Edits to a minibinder against an MPN domain-containing protein

The binder covered a mostly helical surface on an MPN domain-containing protein from Betaproteobacteria, where a patch of leucine and valine side chains was bordered by charged and polar residues.

Target sequence: MHLLEKRLRKPGEAFNAPRSVRDFLTLNLAGYDREGFSVLWLDMQHRLIEAEHLFAGTLSQTSVYPREVLKRALHHNAAAAIFAHNHPSGCAEPSQADQLLTGTLKQALGLVDVRVLDHFVIAGRDTLSFAEKGLL

Starting binder, 94 residues: MTLSQRERELARMVAEVFRAAIAQAEREFAEARRRAGGSRADRERVREARENVRNLRRRAVHREERGRRLLPEFIAEDAEHARTGIPPKRPWLR

Modelled complex:
Amino acid sequence: MHLLEKRLRKPGEAFNAPRSVRDFLTLNLAGYDREGFSVLWLDMQHRLIEAEHLFAGTLSQTSVYPREVLKRALHHNAAAAIFAHNHPSGCAEPSQADQLLTGTLKQALGLVDVRVLDHFVIAGRDTLSFAEKGLL
Amino acid sequence: MTLSQRERELARMVAEVFRAAIAQAEREFAEARRRAGGSRADRERVREARENVRNLRRRAVHREERGRRLLPEFIAEDAEHARTGIPPKRPWLR
Repeated sequence: MHLLEKRLRKPGEAFNAPRSVRDFLTLNLAGYDREGFSVLWLDMQHRLIEAEHLFAGTLSQTSVYPREVLKRALHHNAAAAIFAHNHPSGCAEPSQADQLLTGTLKQALGLVDVRVLDHFVIAGRDTLSFAEKGLL
Repeated sequence: MTLSQRERELARMVAEVFRAAIAQAEREFAEARRRAGGSRADRERVREARENVRNLRRRAVHREERGRRLLPEFIAEDAEHARTGIPPKRPWLR
């Protein structure tokens, strides 16, 4: 059943450039009225395997758990990940808590050979890339 | 909690997640074999379940090898952090 559904779906879109990632995330996350954390799971060729919303609410190391993120990475057999979270307040500046969480998750996923490519903050029309800011 | 303690806890958690995932994949493979009739769909399910076990085991071995190479670096970096207050780099994350 699930395999047939996967075969009938179009192949995942390859995220070859940060602009295409920003467009995808803005389209899918900018309308959320709550803060949340999502992961784009990618294959070896950086094609989208699945986009998951893993948590709704204020981000902290006590609300996004590395154990659960690792479980999902292994479930999807991911080779890479892009993190995203939205700030309904409209401020794209990442908090120190966001930065600490990102570092912890990057360390954990690195132990299972999943490369974190970026973390985007989506704040309405504004977006911020951790990689472009040297925060990654 | 020290940076070294937190990272050791994280490494233990990674190992636990792998162990559980492998155990579950092994159960799924055994079940797929028990349920398999002669159909192409059944043979494909068995093949995919076997490959999932093999993939998880290969990744777990790689993780152990990588962890053994990185653990002395963690210890040295934690000692430097405790002495200076400057957070260490994590080269294994590259």

Target residues L70, L74, L111 and V112 formed the patch, with R67, N77, Q107 and D113 around it. The binder met them with two helices and a C-terminal loop. All structures and binding changes came from computational predictions, and none was measured at the bench. Each candidate was compared with the working design, the best sequence up to that point.

The first candidate carried R6->S, at a first-helix position with no consistent target contact. Predicted binding was essentially unchanged, and the starting sequence stayed. S6 found no partner either, although the binder shifted and its R63 gained a backbone hydrogen bond and packing with target L111.

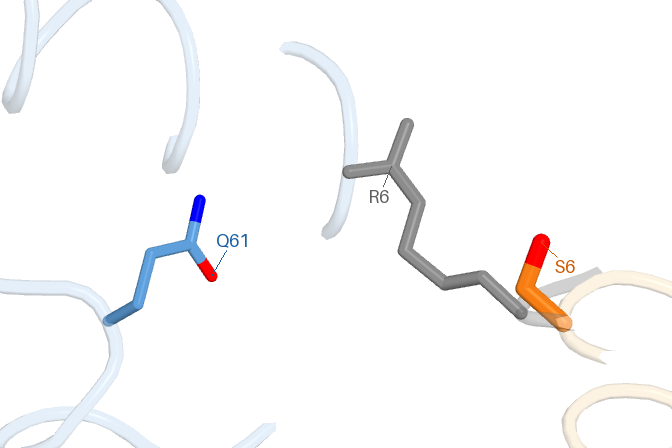
R6->S near target Q61, with the old side chain gray, the new one orange and target residues blue. In every panel, a dashed line is a polar contact in that particular model; the text follows the consensus of the predictions, so the two can differ.

M13->L, R59->V, R63->H and L93->R came together. M13 lay against target P66 and R67, R59 hydrogen-bonded to target N77 and the V112 backbone, R63 grazed target L111, and L93 met target Q107. This was a poorer predicted binder and was set aside. It could not be placed reliably on the target. Valine cannot supply arginine's side-chain hydrogen bonds, one possible cause among several.

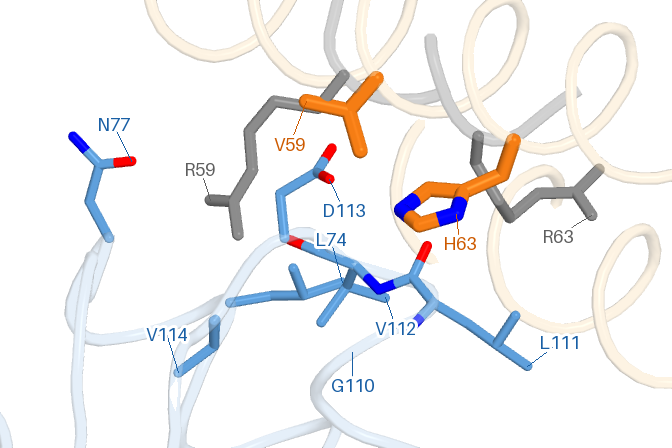
R59->V and R63->H, overlaid on the earlier pose near target N77, L111 and V112.

M13->W and R63->D changed the methionine beside target P66 and R67 and the arginine skimming target L111. The modelled interaction got weaker, and neither edit was kept. With no dependable structure, crowding by tryptophan and an acid near the hydrophobic patch were both plausible explanations.

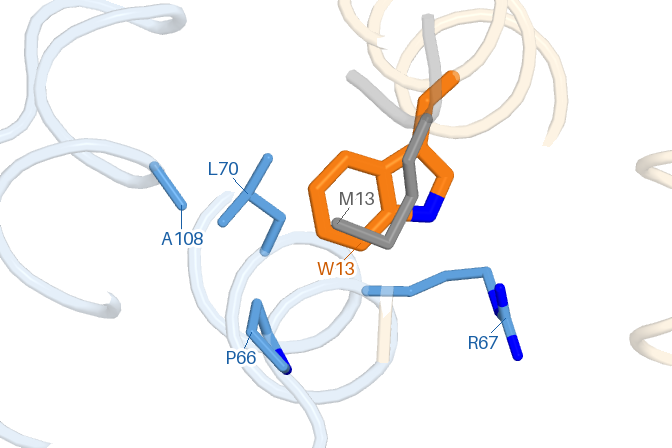
M13->W with target P66, R67, L70 and A108.

E7->F replaced a first-helix glutamate that only brushed target Q107. The result was a predicted gain, and it became the working design. F7 rested against target Q107 and L111, while binder R63 and R66 also settled against L111. An aromatic ring probably covered this edge of the hydrophobic patch better than a carboxylate, which prefers to stay in water.

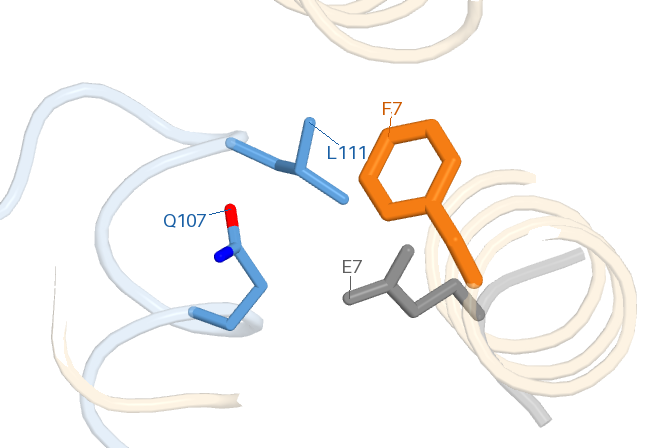
E7->F beside target Q107 and L111.

R59->S was paired with R94->W. In the second helix, R59 hydrogen-bonded to target N77 and the backbones of A78 and V112, whereas terminal R94 had no regular partner. A large predicted loss followed, and the pair was dropped. No reliable complex emerged. Serine was probably too short to bridge those target groups, though the tryptophan may have contributed.

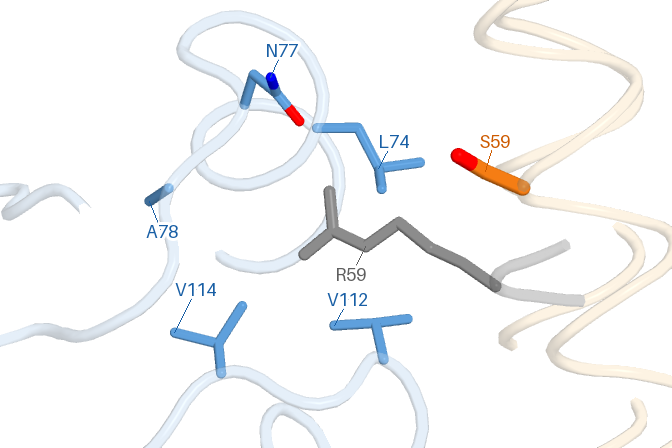
R59->S among target L74, N77, A78 and V112.

Next came R66->S and W92->F. R66 contacted target G110 and L111, with a hydrogen bond to the G110 backbone, and loop residue W92 lay across target G103, T104 and Q107. The candidate was a far poorer predicted binder and was not retained. Its placement was uncertain. A smaller ring might have covered the target helix less well, but the two effects could not be separated here.

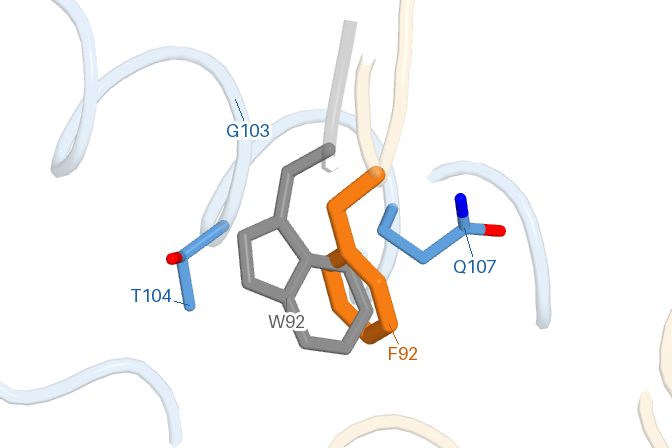
W92->F, overlaid on the earlier pose beside target G103, T104 and Q107.

Another candidate combined R6->A, M13->Q, F18->L and R59->Y. On the target, R6 grazed T104, M13 met P66 and R67, F18 covered L74 and V112, and R59 bonded to N77, A78 and V112. The modelled interaction got much weaker, so the working design stood. No trustworthy arrangement was found. Reduced nonpolar contact and loss of the arginine's hydrogen bonds could both have mattered.

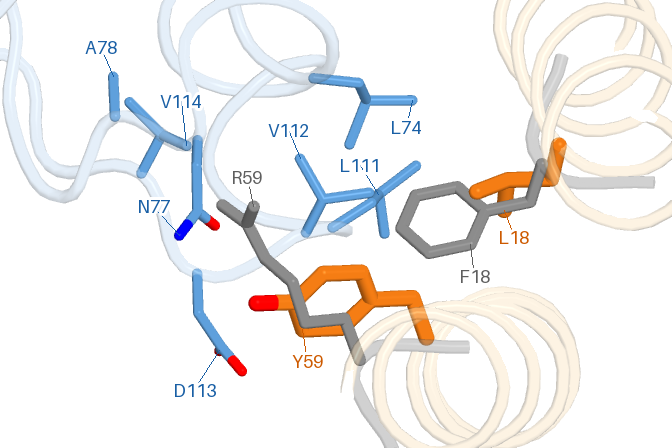
R59->Y and F18->L near target L74, N77, A78 and V112.

A21->S and L56->E altered a residue in each binder helix, both in light contact with target L74. The predicted loss was large, and both were discarded. The binding geometry was unresolved, but polar groups, especially a charged one, may have been costly to shield from water beside that leucine.

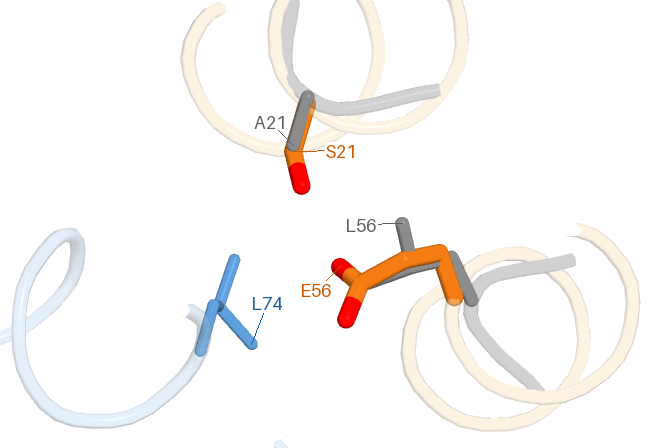
A21->S and L56->E, overlaid on the earlier pose around target L74.

R63->A and R66->S shortened two second-helix arginines. Both leaned on target L111, and R66 also touched target G110 and hydrogen-bonded to its backbone. This was a far better predicted binder and became the working design. A63 and S66 only skimmed L111, so the contacts did not explain the gain. Removing bulky, like-charged neighbours may have let the helix sit more comfortably. Since S66 was acceptable here, suspicion for the earlier paired loss shifted toward W92->F.

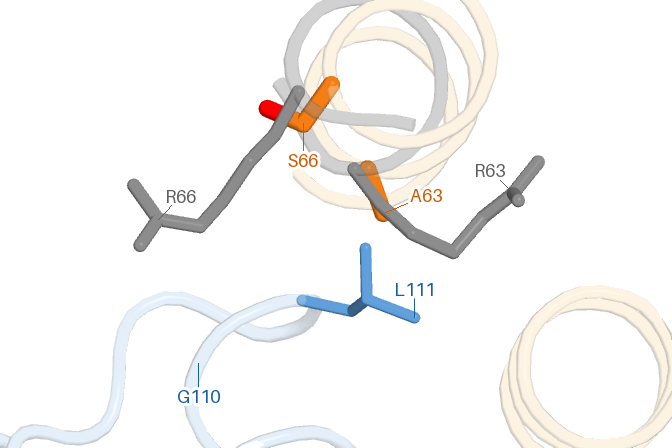
R63->A and R66->S beside target G110 and L111.

F18->W and A21->I enlarged two first-helix residues, the former against target L74 and V112 and the latter just reaching L74. Predicted binding fell sharply, and the edits were left behind. The binder had no well-defined position. Added bulk around L74, from either edit or both, may have held the surfaces apart.

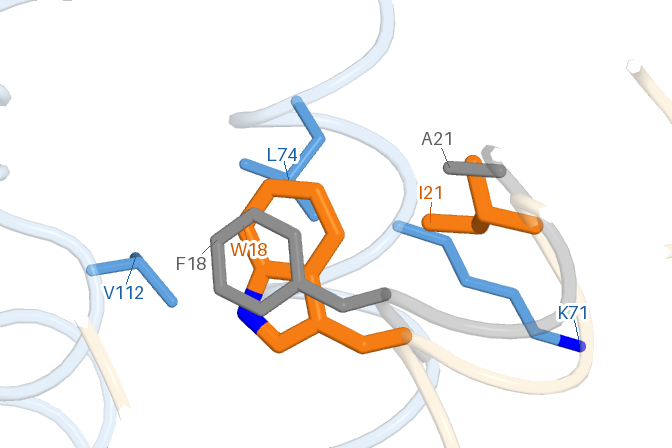
F18->W and A21->I with target K71, L74 and V112.

W92->L changed only the loop tryptophan, which now lay on target G103 and Q107. It brought a large predicted loss, so W92 stayed. L92 made no lasting contact, and binder F7 lost target Q107, although binder L10 picked up target L111. Glycine leaves an open spot on a helix, which a broad, flat ring probably filled better than leucine could.

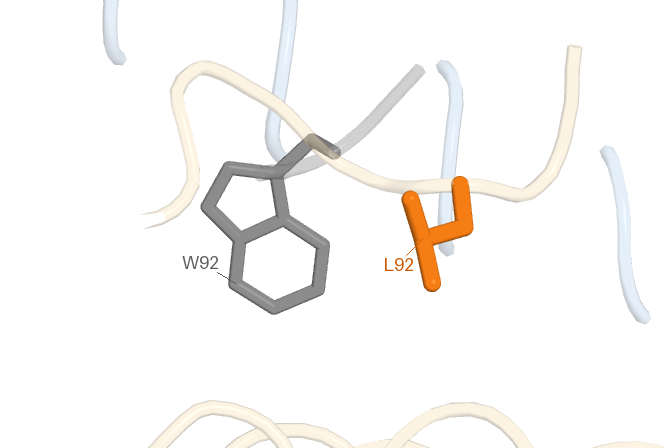
W92->L, with the earlier binder overlaid on the new pose and no target residue near enough to draw.

V17->Y replaced a first-helix valine nestled among target L70, K71 and L74. The modelled interaction became far weaker, and valine was retained. No credible complex was obtained, but tyrosine was probably too large for a site where the helices approached so closely.

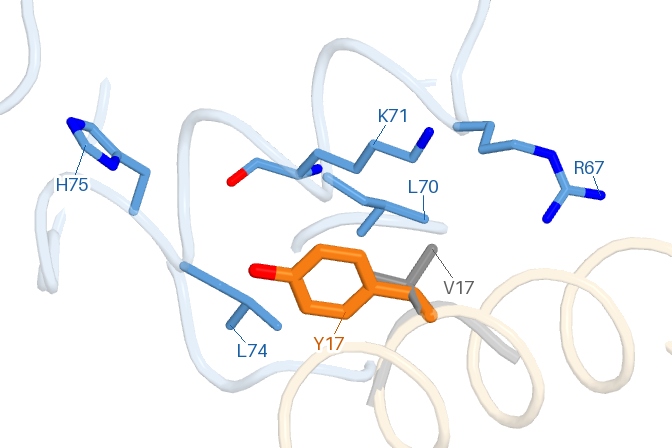
V17->Y, overlaid on the earlier pose near target L70, K71 and L74.

L10->E, V17->I, E28->R and G38->L were tried together. L10 touched target Q107 and V17 sat among target L70, K71 and L74, while E28 and G38 had no stable partners. The candidate was a poorer predicted binder and was not adopted. I17 kept the valine's contacts, E10 met target L111, and L38 stayed free. The binder shifted, forming hydrogen bonds from its R28 and Q24 to target H75 and from its N52 to target N77. Meanwhile F7 lost target Q107 and L111, and M13 lost target P66. The new polar contacts apparently did not repay the lost packing.

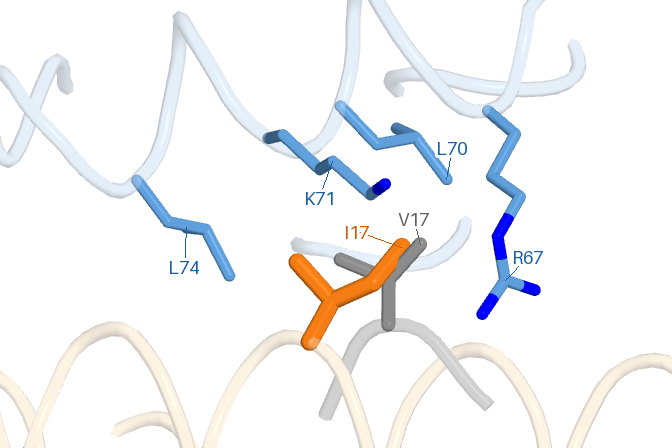
V17->I among target R67, L70, K71 and L74.

R35->E reversed a charge in the first helix, at a position with no persistent target contact. Predicted binding held level, and the working design was unchanged. E35 also stayed clear of the target, which probably explained the indifference.

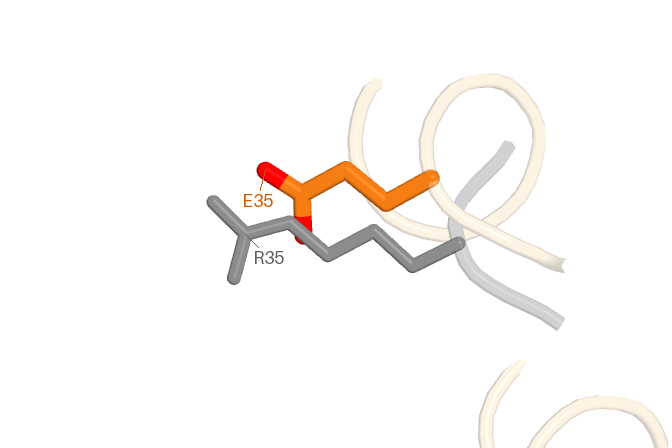
R35->E, with no target residue near enough to draw.

A11->R, F18->M, R90->E and L93->P spanned the first helix and terminal loop. A11 grazed target L111, F18 covered target L74 and V112, R90 hydrogen-bonded to the target G134 backbone, and L93 brushed target L135. The modelled interaction got stronger, and all four were carried forward. M18 and R11 kept their predecessors' contacts, E90 lightly met target Q99 and L100, and P93 had no regular partner. Binder L56 settled against target L74, R58 formed a salt bridge with target D113, and R59 bonded to the target A78 backbone. Binder V17 lost target K71, and H62 lost its hydrogen bond to D113. Flexible methionine may have let the second helix reseat, but no edit was isolated.

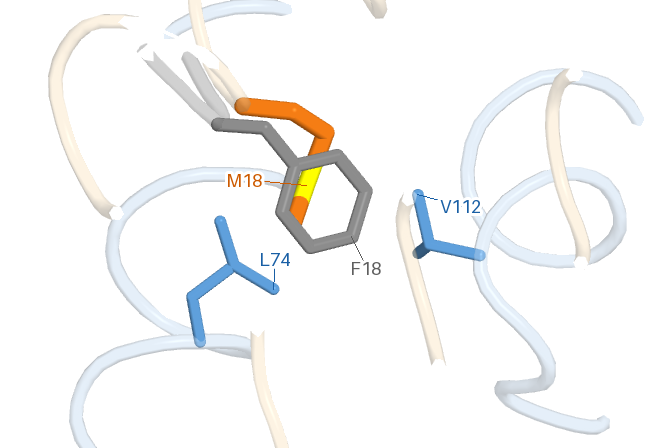
F18->M beside target L74 and V112.

H62->R replaced a second-helix histidine that hydrogen-bonded to the target L111 backbone and rested against target D113. There was no clear predicted gain or loss, so H62 remained. R62 formed a salt bridge with D113, while binder R58 lost its own and R59 gave up packing with target V112 and a bond to the D113 backbone. The new pairing seemed merely to replace existing ones.

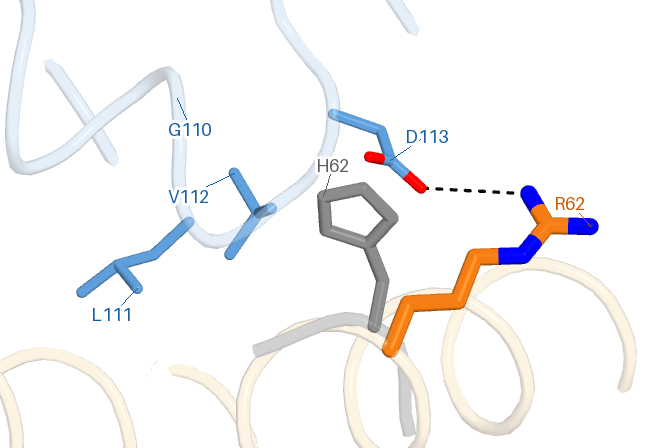
H62->R near target G110, L111, V112 and D113.

L10->N, V17->H, P91->S and R94->Y were combined. On the target, L10 contacted Q107 and A108, V17 met L70, P91 lay on L100, and R94 reached L135. This was a much poorer predicted binder and was rejected. It could not be positioned with confidence. Making three nonpolar contact residues polar was a plausible cause, though the tyrosine could not be excluded.

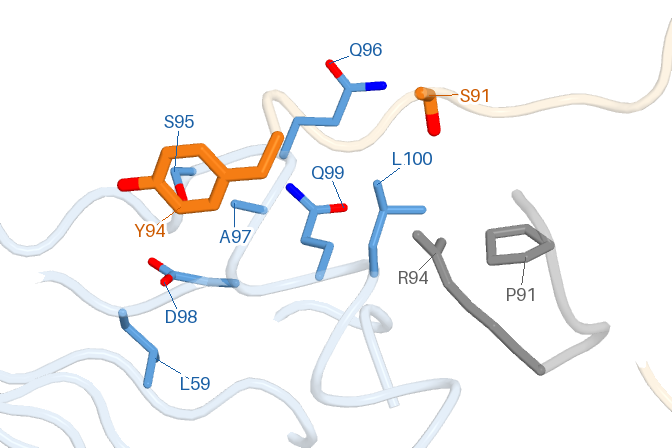
R94->Y and P91->S, overlaid on the earlier pose near target Q96, Q99 and L100.

The best design overall carried E7->F, A11->R, F18->M, R63->A, R66->S, R90->E and L93->P, and was a far better predicted binder than the start.

Final sequence: MTLSQRFRELRRMVAEVMRAAIAQAEREFAEARRRAGGSRADRERVREARENVRNLRRRAVHAEESGRRLLPEFIAEDAEHARTGIPPKEPWPR

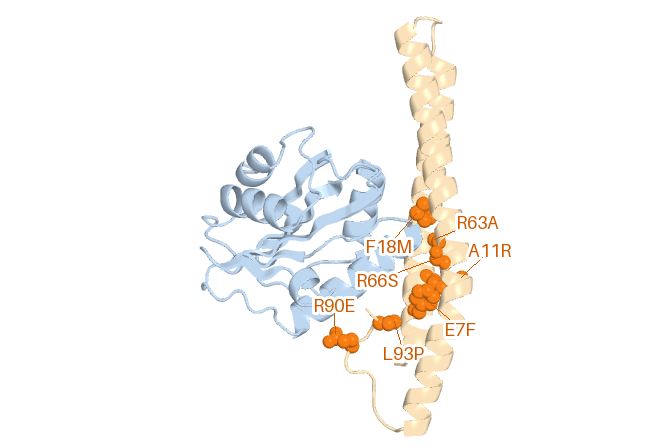
The whole final complex, with the target pale blue, the binder pale orange and side chains that differ from the start as orange spheres.

Against this target, the predictions favored a closely fitted nonpolar face on the binder's first helix. That meant an aromatic ring at position 7 for target Q107 and L111, leucine at 10, methionine at 13, compact valines at 14 and 17 for target L70, and methionine or phenylalanine at 18 for target L74 and V112. At the rim, binder E16 paired with target R67.

On the second helix they favored L56 against target L74, a long hydrogen-bond donor at 59 for target N77 and nearby backbone, and a positive partner for target D113. Every candidate lacking R59 showed a predicted loss, though each carried other edits too. Small residues at 63 and 66 were favored as a pair. In the loop, tryptophan at 92 was preferred over target G103, T104 and Q107.

The predictions most directly disfavored shrinking W92 to leucine and putting a large ring at binder position 17. Combined edits also argued against extra bulk or polarity around target L74, and against trading central packing for peripheral hydrogen bonds.